Biochemist: The target is the bacterial sensory rhodopsin transducer: MAGKKTWYFPDGELPPPGDGDPQGHESIIILNPNSEEARVEVALYWADKAPDRFNVDVEPERVRCLRTNVTTDMGGFELPREVQYGIRLTSDVGIVAQYGRLDVRQPNMAFYTTPGYHED

The starting nanobody, numbered sequentially along its chain, is: EVKLVESGGGLVQPGGSLRLSCAASGFHFSNGNMGWYRQTPGKQRDLVADIFFSGGTKYGDSVKGRFTISRDNTKNTVYLQMNSLKPEDTAVYYCARRAFEDGKLVDYWGQGTQVTVSS

Predicted complex (target, then binder):
């Protein structure tokens, strides 16, 4: 079994979309390199309220991209912009995960990706 | 709360057809996989068909070519079209969702709908 079952990205923040293209956004990428489907719980941690949770599935040998500005990708949750939150992924089989953010509030744009932290 | 409600079962002659429906609520339907299982008395529930988020499908060997699973994400509904029915298809059919919650697999089931294939 490849990958890890628990992943954290503690520094989420959905930036404003901006006026141009590309728009500001976040991506949570989930790669399932295994022959079994991955059933993933996404937990969104907030500074001032209990976590929100939803499930996503990733087919065997596939990748899934969740755009946090797309409500249907995010379990029906409409995330507030410019609010820091944390992300936990837990899966019944191993996955490989990545977080990315593009912030276009400046003309030079700010973009980064991180594999975050995984347990086990 | 997750709720799954099956409908469309009944009595049908061999070679006939039925269409089962499963109305789902209490979760975001389009994010997850759904399935149909069936059970005869005294036996474990067997996989009939799965449908994935992407629209991909998986079938039990005994129903391949005869049954078709589909989904309508705008209505939060999963369908099972059953053609060329055989007496061996007689069972209670359950709509199912499996999710990973709080570190463990959780199975959600409907109440079941009876399908009886007999002459």
């Amino acid at each position: 079994m490849a990958g890890k079952k628990t992943w954290y990205f503690p520094d989420g923040e959905l930036p404003p979309p901006g006026d141009g293209d590309p728009q500001g956004h976040e991506s949570i990428i989930i790669l399932n390199p295994n022959s079994e489907e991955a059933r993933v719980e996404v937990a969104l941690y907030w500074a001032d309220k209990a976590p929100d949770r939803f499930n996503v599935d990733v087919e065997p040998e596939r990748v899934r991209c969740l755009r946090t500005n797309v409500t249907t990708d995010m379990g029906g949750f409409e995330l507030p912009r410019e609010v820091q939150y944390g992300i936990r992924l837990t899966s019944d089989v191993g996955i490989v995960a990545q977080y990315g953010r593009l912030d276009v509030r400046q003309p030079n744009m700010a973009f980064y990706t991180t594999p975050g932290y995984h347990e086990d | 709360e997750v709720k799954l409600v099956e409908s469309g079962g009944g009595l049908v002659q061999p070679g006939g057809s039925l269409r089962l429906s499963c109305a789902a609520s209490g979760f975001h339907f389009s994010n997850g996989n759904m399935g149909w299982y069936r059970q005869t008395p005294g036996k474990q529930r067997d996989l009939v068909a799965d449908i994935f988020f992407s629209g991909g499908t998986k079938y039990g060997d005994s129903v391949k070519g005869r049954f078709t699973i589909s989904r309508d994400n705008t209505k939060n509904t999963v369908y099972l079209q059953m053609n060329s029915l055989k007496p061996e298809d007689t069972a209670v059919y359950y709509c199912a969702r499996r999710a990973f919650e709080d570190g463990k697999l959780v199975d959600y089931w409907g109440q079941g709908t009876q399908v009886t294939v007999s002459s």

Structural biologist: Every structure and binding effect here is a computed prediction, with no measurement behind it.

Biochemist: The first trial is G32N in the binder's CDR1, where glycine only grazes target D57. Would it count as affinity-maturing?

Structural biologist: Yes, it is predicted to mature affinity, and becomes the incumbent, the design that later replacements build on. Asparagine lightly brushes target N55, V56 and D57, while binder N33 gains packing against target E37. The side chain may steady the loop.

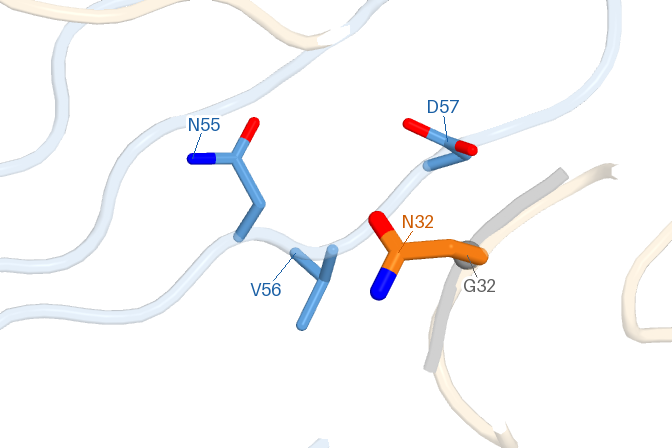
G32N beside target N55, V56 and D57, with the old side chain gray, the new one orange and target residues blue. These views use one predicted model apiece and draw its polar contacts as dashes; the text counts only contacts that most of the models share.

Biochemist: Binder H28 rests against target G75 and G76. Up, down or flat: binding after H28S?

Structural biologist: About flat in the prediction, so the incumbent stays. Serine keeps only the G75 contact, suggesting that the ring adds little.

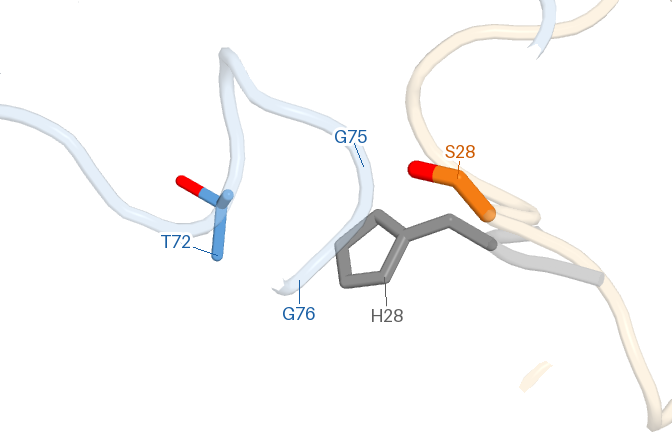
H28S with target T72, G75 and G76.

Biochemist: In CDR2, F53 lies against target D57 and R64; in CDR3, R98 meets the similarly charged target R39. True or false: F53V with R98F makes a weaker binder.

Structural biologist: True, it is predicted to be far weaker. No reliable bound arrangement emerges, so contacts cannot explain the loss or single out either replacement.

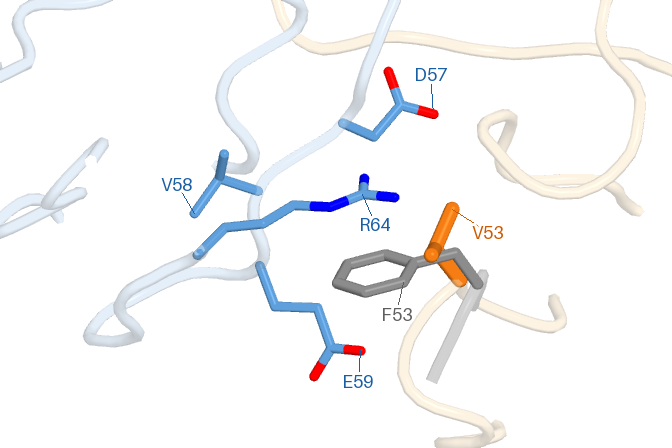
F53V laid onto the earlier design's pose, near target D57, E59 and R64.

Biochemist: Binder S54 hydrogen-bonds to target E59, and binder R98 still meets target R39. How does S54Y with R98W look for binding?

Structural biologist: Poor; modelled binding deteriorates sharply, and the nanobody cannot be placed with confidence. Tyrosine might be too bulky to preserve serine's hydrogen bond, but this trial does not separate the two replacements.

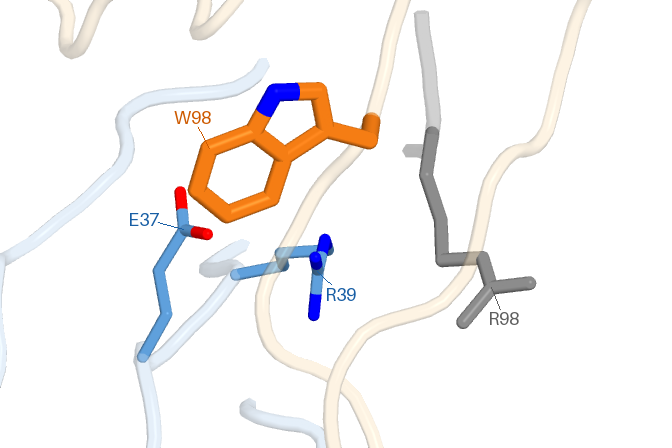
R98W laid onto the earlier design's pose, near target E37 and R39.

Biochemist: Binder N31 touches target V56, pairs backbones with D57, and hydrogen-bonds to R64 and the T72 backbone. Predict which way N31D shifts affinity.

Structural biologist: Downward; predicted affinity drops steeply, with no dependable pose. Aspartate has nearly the same shape but lacks the amide's hydrogen-bond donor. It would probably face the target's T72 carbonyl with a negative charge instead.

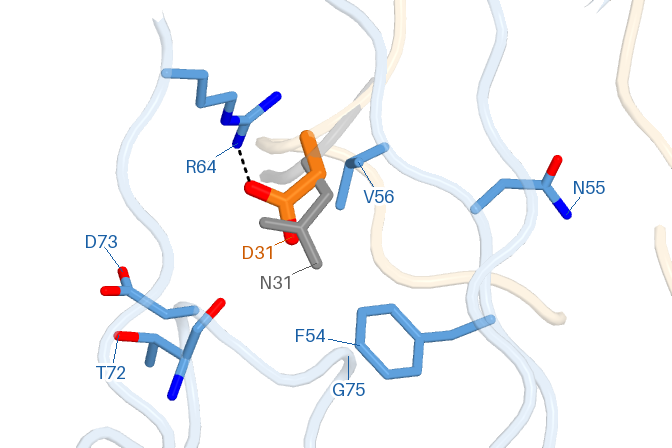
N31D among target V56, R64, T72 and D73.

Biochemist: Binder R98 sits by target R39 and binder D102 near target E41, both like-charge pairings. Would R98F with D102S mature affinity?

Structural biologist: No, it is expected to erode affinity severely. Removing repulsions sounds helpful, but the modelled complex is too uncertain to show why this combination fails.

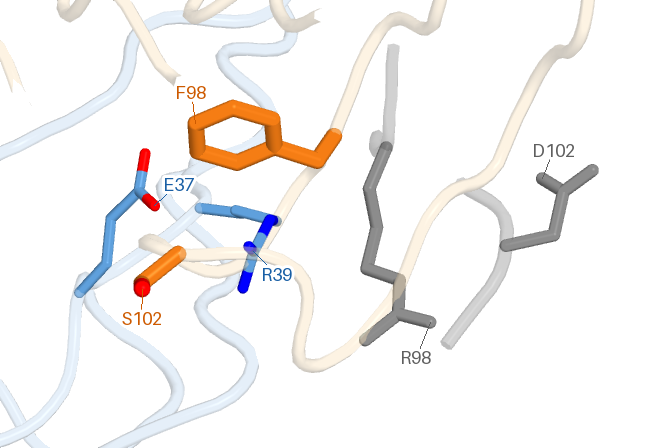
D102S and R98F laid onto the earlier design's pose, with target E37 and R39.

Biochemist: In CDR1, N33 packs against and hydrogen-bonds to target E37 and D57. Is binding up, down or flat after N33K?

Structural biologist: Up, by prediction, and N33K joins G32N in the incumbent. Lysine forms a salt bridge with target E37 and keeps the backbone bond to D57, while binder N31 gains packing against target R64. The bridge apparently outweighs having the target's positive R39 nearby.

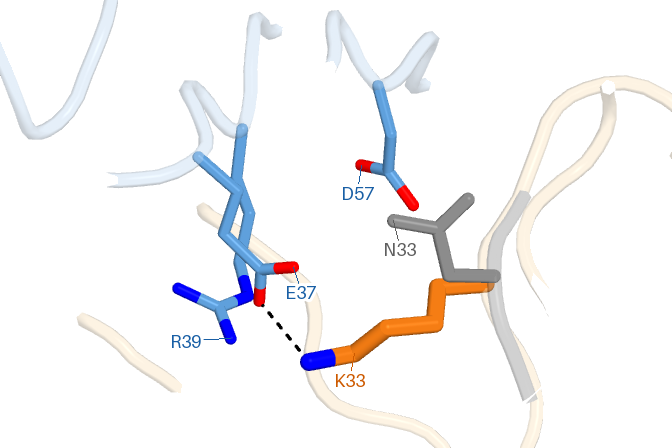
N33K with target E37, R39 and D57.

Biochemist: In CDR3, L105 leans on target D92. True or false: L105F weakens binding.

Structural biologist: True, predicted binding weakens. Phenylalanine reaches target R39 as well as D92, but binder R98 loses its packing on R39, as does binder N31 on target R64. The larger ring may displace useful contacts.

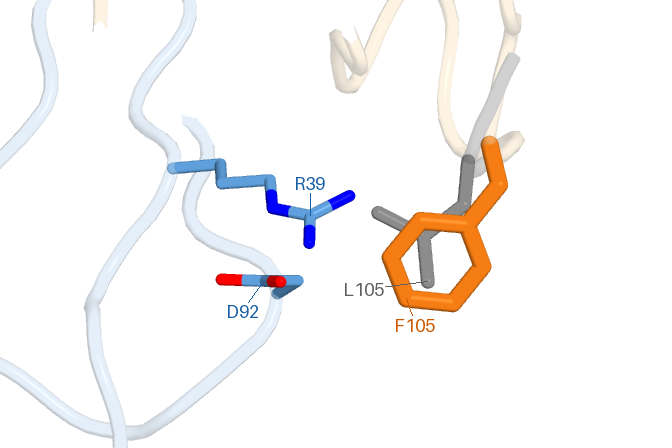
L105F with target R39 and D92.

Biochemist: Binder H28 now touches target T72, G75 and G76. How does H28A look?

Structural biologist: Unremarkable, with computed binding about unchanged, so histidine stays. Like serine, alanine touches only G75, again suggesting a tolerant position.

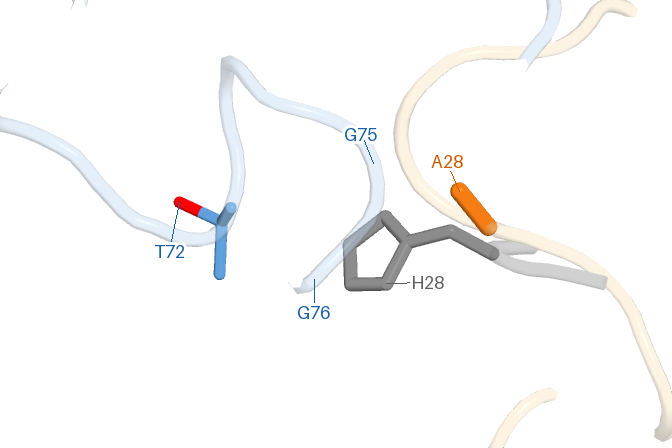
H28A with target T72, G75 and G76.

Biochemist: In CDR3, A99 skims target R39 and N55, while E101 skims target E41 and N55. Which way does A99Y with E101K shift affinity?

Structural biologist: Downward; predicted affinity falls a long way. Tyrosine packs against target N55, lysine hardly reaches E41, and binder N31 loses packing against target R64. Bulk at 99 or the charge reversal could disturb the loop, but these modest contact changes do not explain so large a loss.

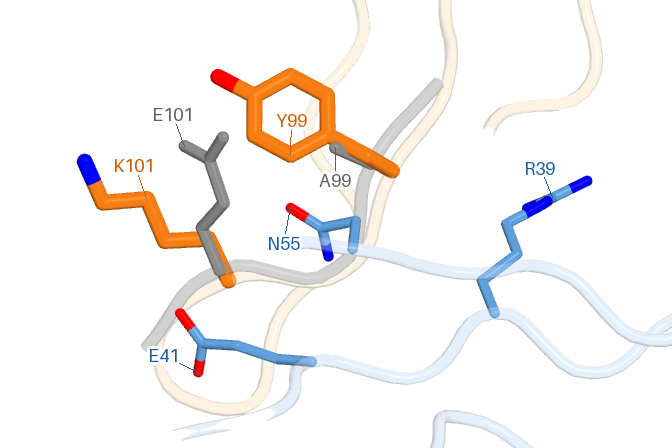
A99Y and E101K with target R39, E41 and N55.

Biochemist: Binder F53 rests on target R64, and binder R98 on target R39. Would F53S with R98W be affinity-maturing?

Structural biologist: Yes, predicted affinity matures, and both enter the incumbent. Serine hydrogen-bonds to target D57 and R64, while tryptophan lies against R39 without charge repulsion. Binder K33 trades its backbone bond to target D57 for packing, and binder D50 comes near the like-charged target E37. Either replacement could drive the gain. Since R98W is acceptable here, its earlier failure may reflect S54Y or the different background.

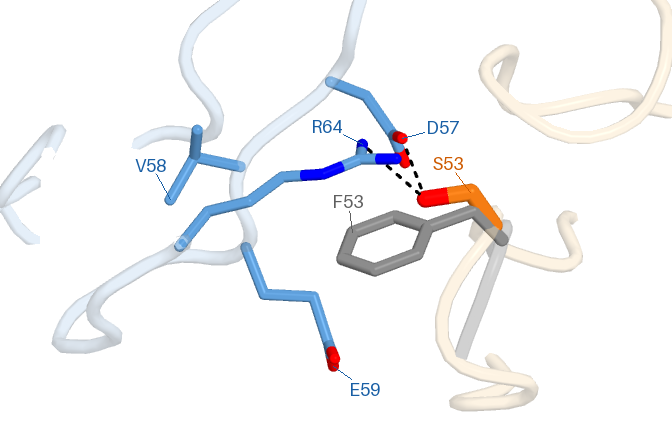
F53S with target D57, E59 and R64.

Biochemist: In CDR2, F52 lies across target E37 and E59. True or false: F52H makes a weaker binder.

Structural biologist: True, much weaker in the prediction. Histidine hydrogen-bonds to E37 and still touches E59, but the backbone bond to target D57 shifts from binder S53 to K33. The new polar contact seems a poor substitute for the phenyl ring's packing.

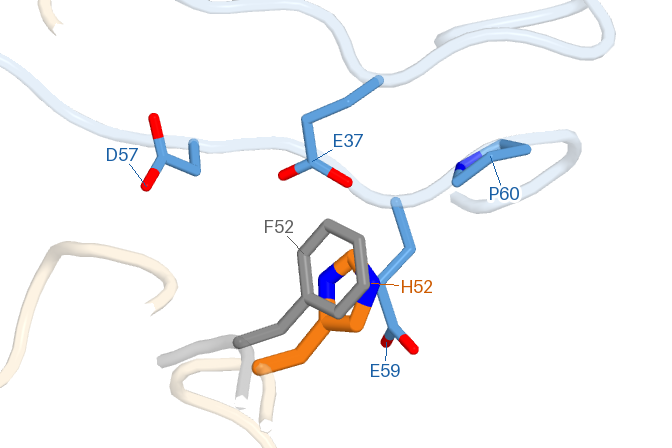
F52H with target E37, D57, E59 and P60.

Biochemist: Binder S53 hydrogen-bonds to target D57 and R64, and binder A99 just brushes target R39 and N55. How does S53Y with A99L look?

Structural biologist: Poor; expected binding deteriorates greatly. Tyrosine packs against target D57 and R64 without serine's hydrogen bonds, and leucine meets N55. Losing those bonds is a plausible cause, though crowding at 99 may contribute.

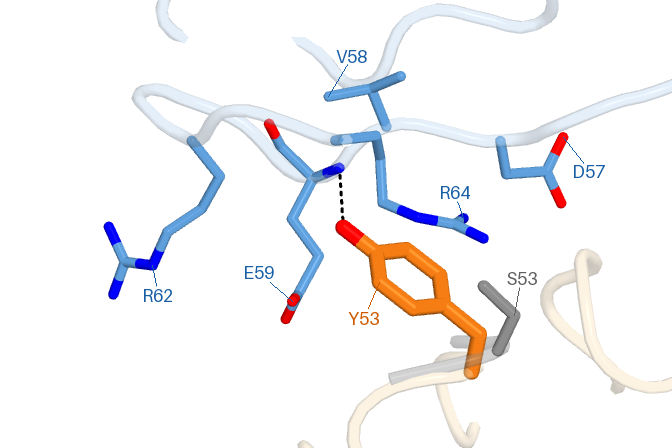
S53Y with target D57, E59, R62 and R64.

Biochemist: Binder N32 now hydrogen-bonds to the target's N55 backbone, and binder L105 touches target R39. Predict the direction for N32D with L105F.

Structural biologist: Downward; computed affinity drops heavily. Aspartate gains a salt bridge to target R39 but loses the backbone bond, and phenylalanine contacts R39 and D92. Binder F52 and W98 gain contacts too, without rescuing it. L105F was unfavorable alone, and losing the amide donor may add to that cost.

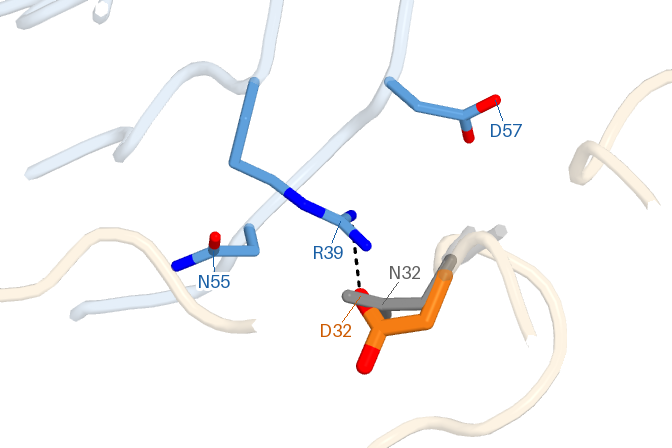
N32D with target R39, N55 and D57.

Biochemist: Binder K33 bridges to target E37 and packs against D57, while G56 in CDR2 scarcely reaches target E59. Up, down or flat after K33S with G56V?

Structural biologist: Down, according to the prediction. Serine hydrogen-bonds to target E37 and, through its backbone, D57, and valine packs against E59. Despite added packing elsewhere, the salt bridge disappears, along with binder N32's bond to target N55 and binder F100's contact with target D92. Those losses probably outweigh the gains.

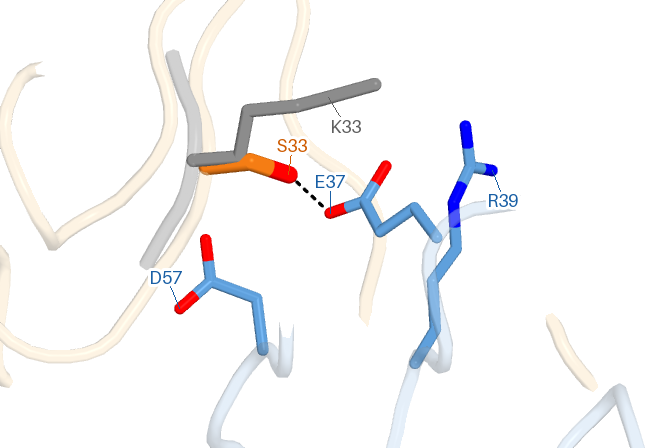
K33S with target E37, R39 and D57.

Biochemist: Binder K33 pairs with target E37 close to R39, and binder A99 has only glancing contact with target R39 and N55. Would K33R with A99P mature affinity?

Structural biologist: No, it is predicted to erode affinity badly, leaving no trustworthy pose. Arginine keeps the charge but is bulkier, and proline could distort the CDR3 backbone. Either might be responsible.

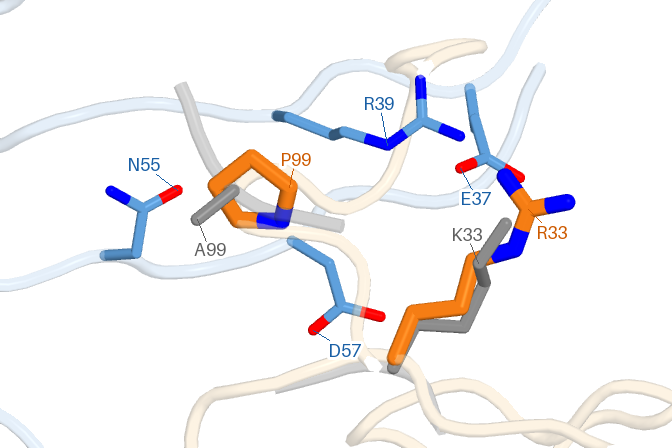
K33R and A99P laid onto the earlier design's pose, near target E37, R39, N55 and D57.

Biochemist: Which variant ranks best overall?

Structural biologist: The one carrying G32N, N33K, F53S and R98W. Its interface is confidently modelled, and its predicted binding is far better than the starting design's.

Its sequence is: EVKLVESGGGLVQPGGSLRLSCAASGFHFSNNKMGWYRQTPGKQRDLVADIFSSGGTKYGDSVKGRFTISRDNTKNTVYLQMNSLKPEDTAVYYCARWAFEDGKLVDYWGQGTQVTVSS

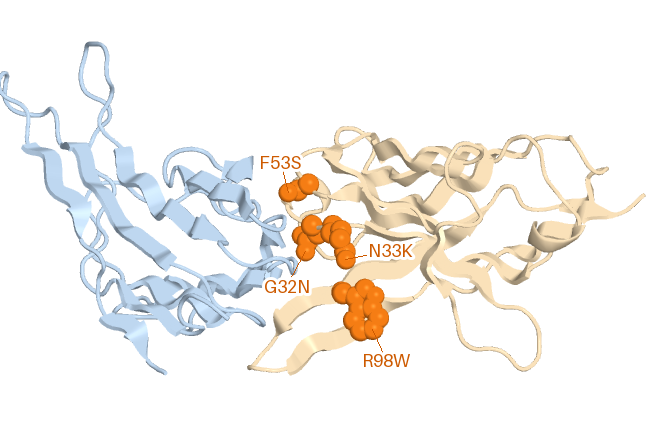
The whole final complex, with the target pale blue, the binder pale orange and side chains that differ from the start as orange spheres.

Biochemist: What does this target want from a binder?

Structural biologist: The predictions favor hydrogen bonds to the target strand running from N55 to D57 and to nearby R64. On the binder, that means neutral amides at 31 and 32 and small hydroxyl side chains at 53 and probably 54, which reaches target E59. Lysine at binder position 33 complements target E37.

They also favor aromatic packing, with binder F52 across target E37 and E59, and binder W98 against target R39, although W98's benefit appears only together with S53. Binder F100 contacts target R39 and T90 through D92, but is never varied. Position 28 tolerates small side chains.

On the binder, they argue against aspartate at 31, histidine at 52 and phenylalanine at 105. Aspartate at 32, replacing the lysine at 33, and bulk or proline at 99 also look risky, though that evidence comes only from paired replacements.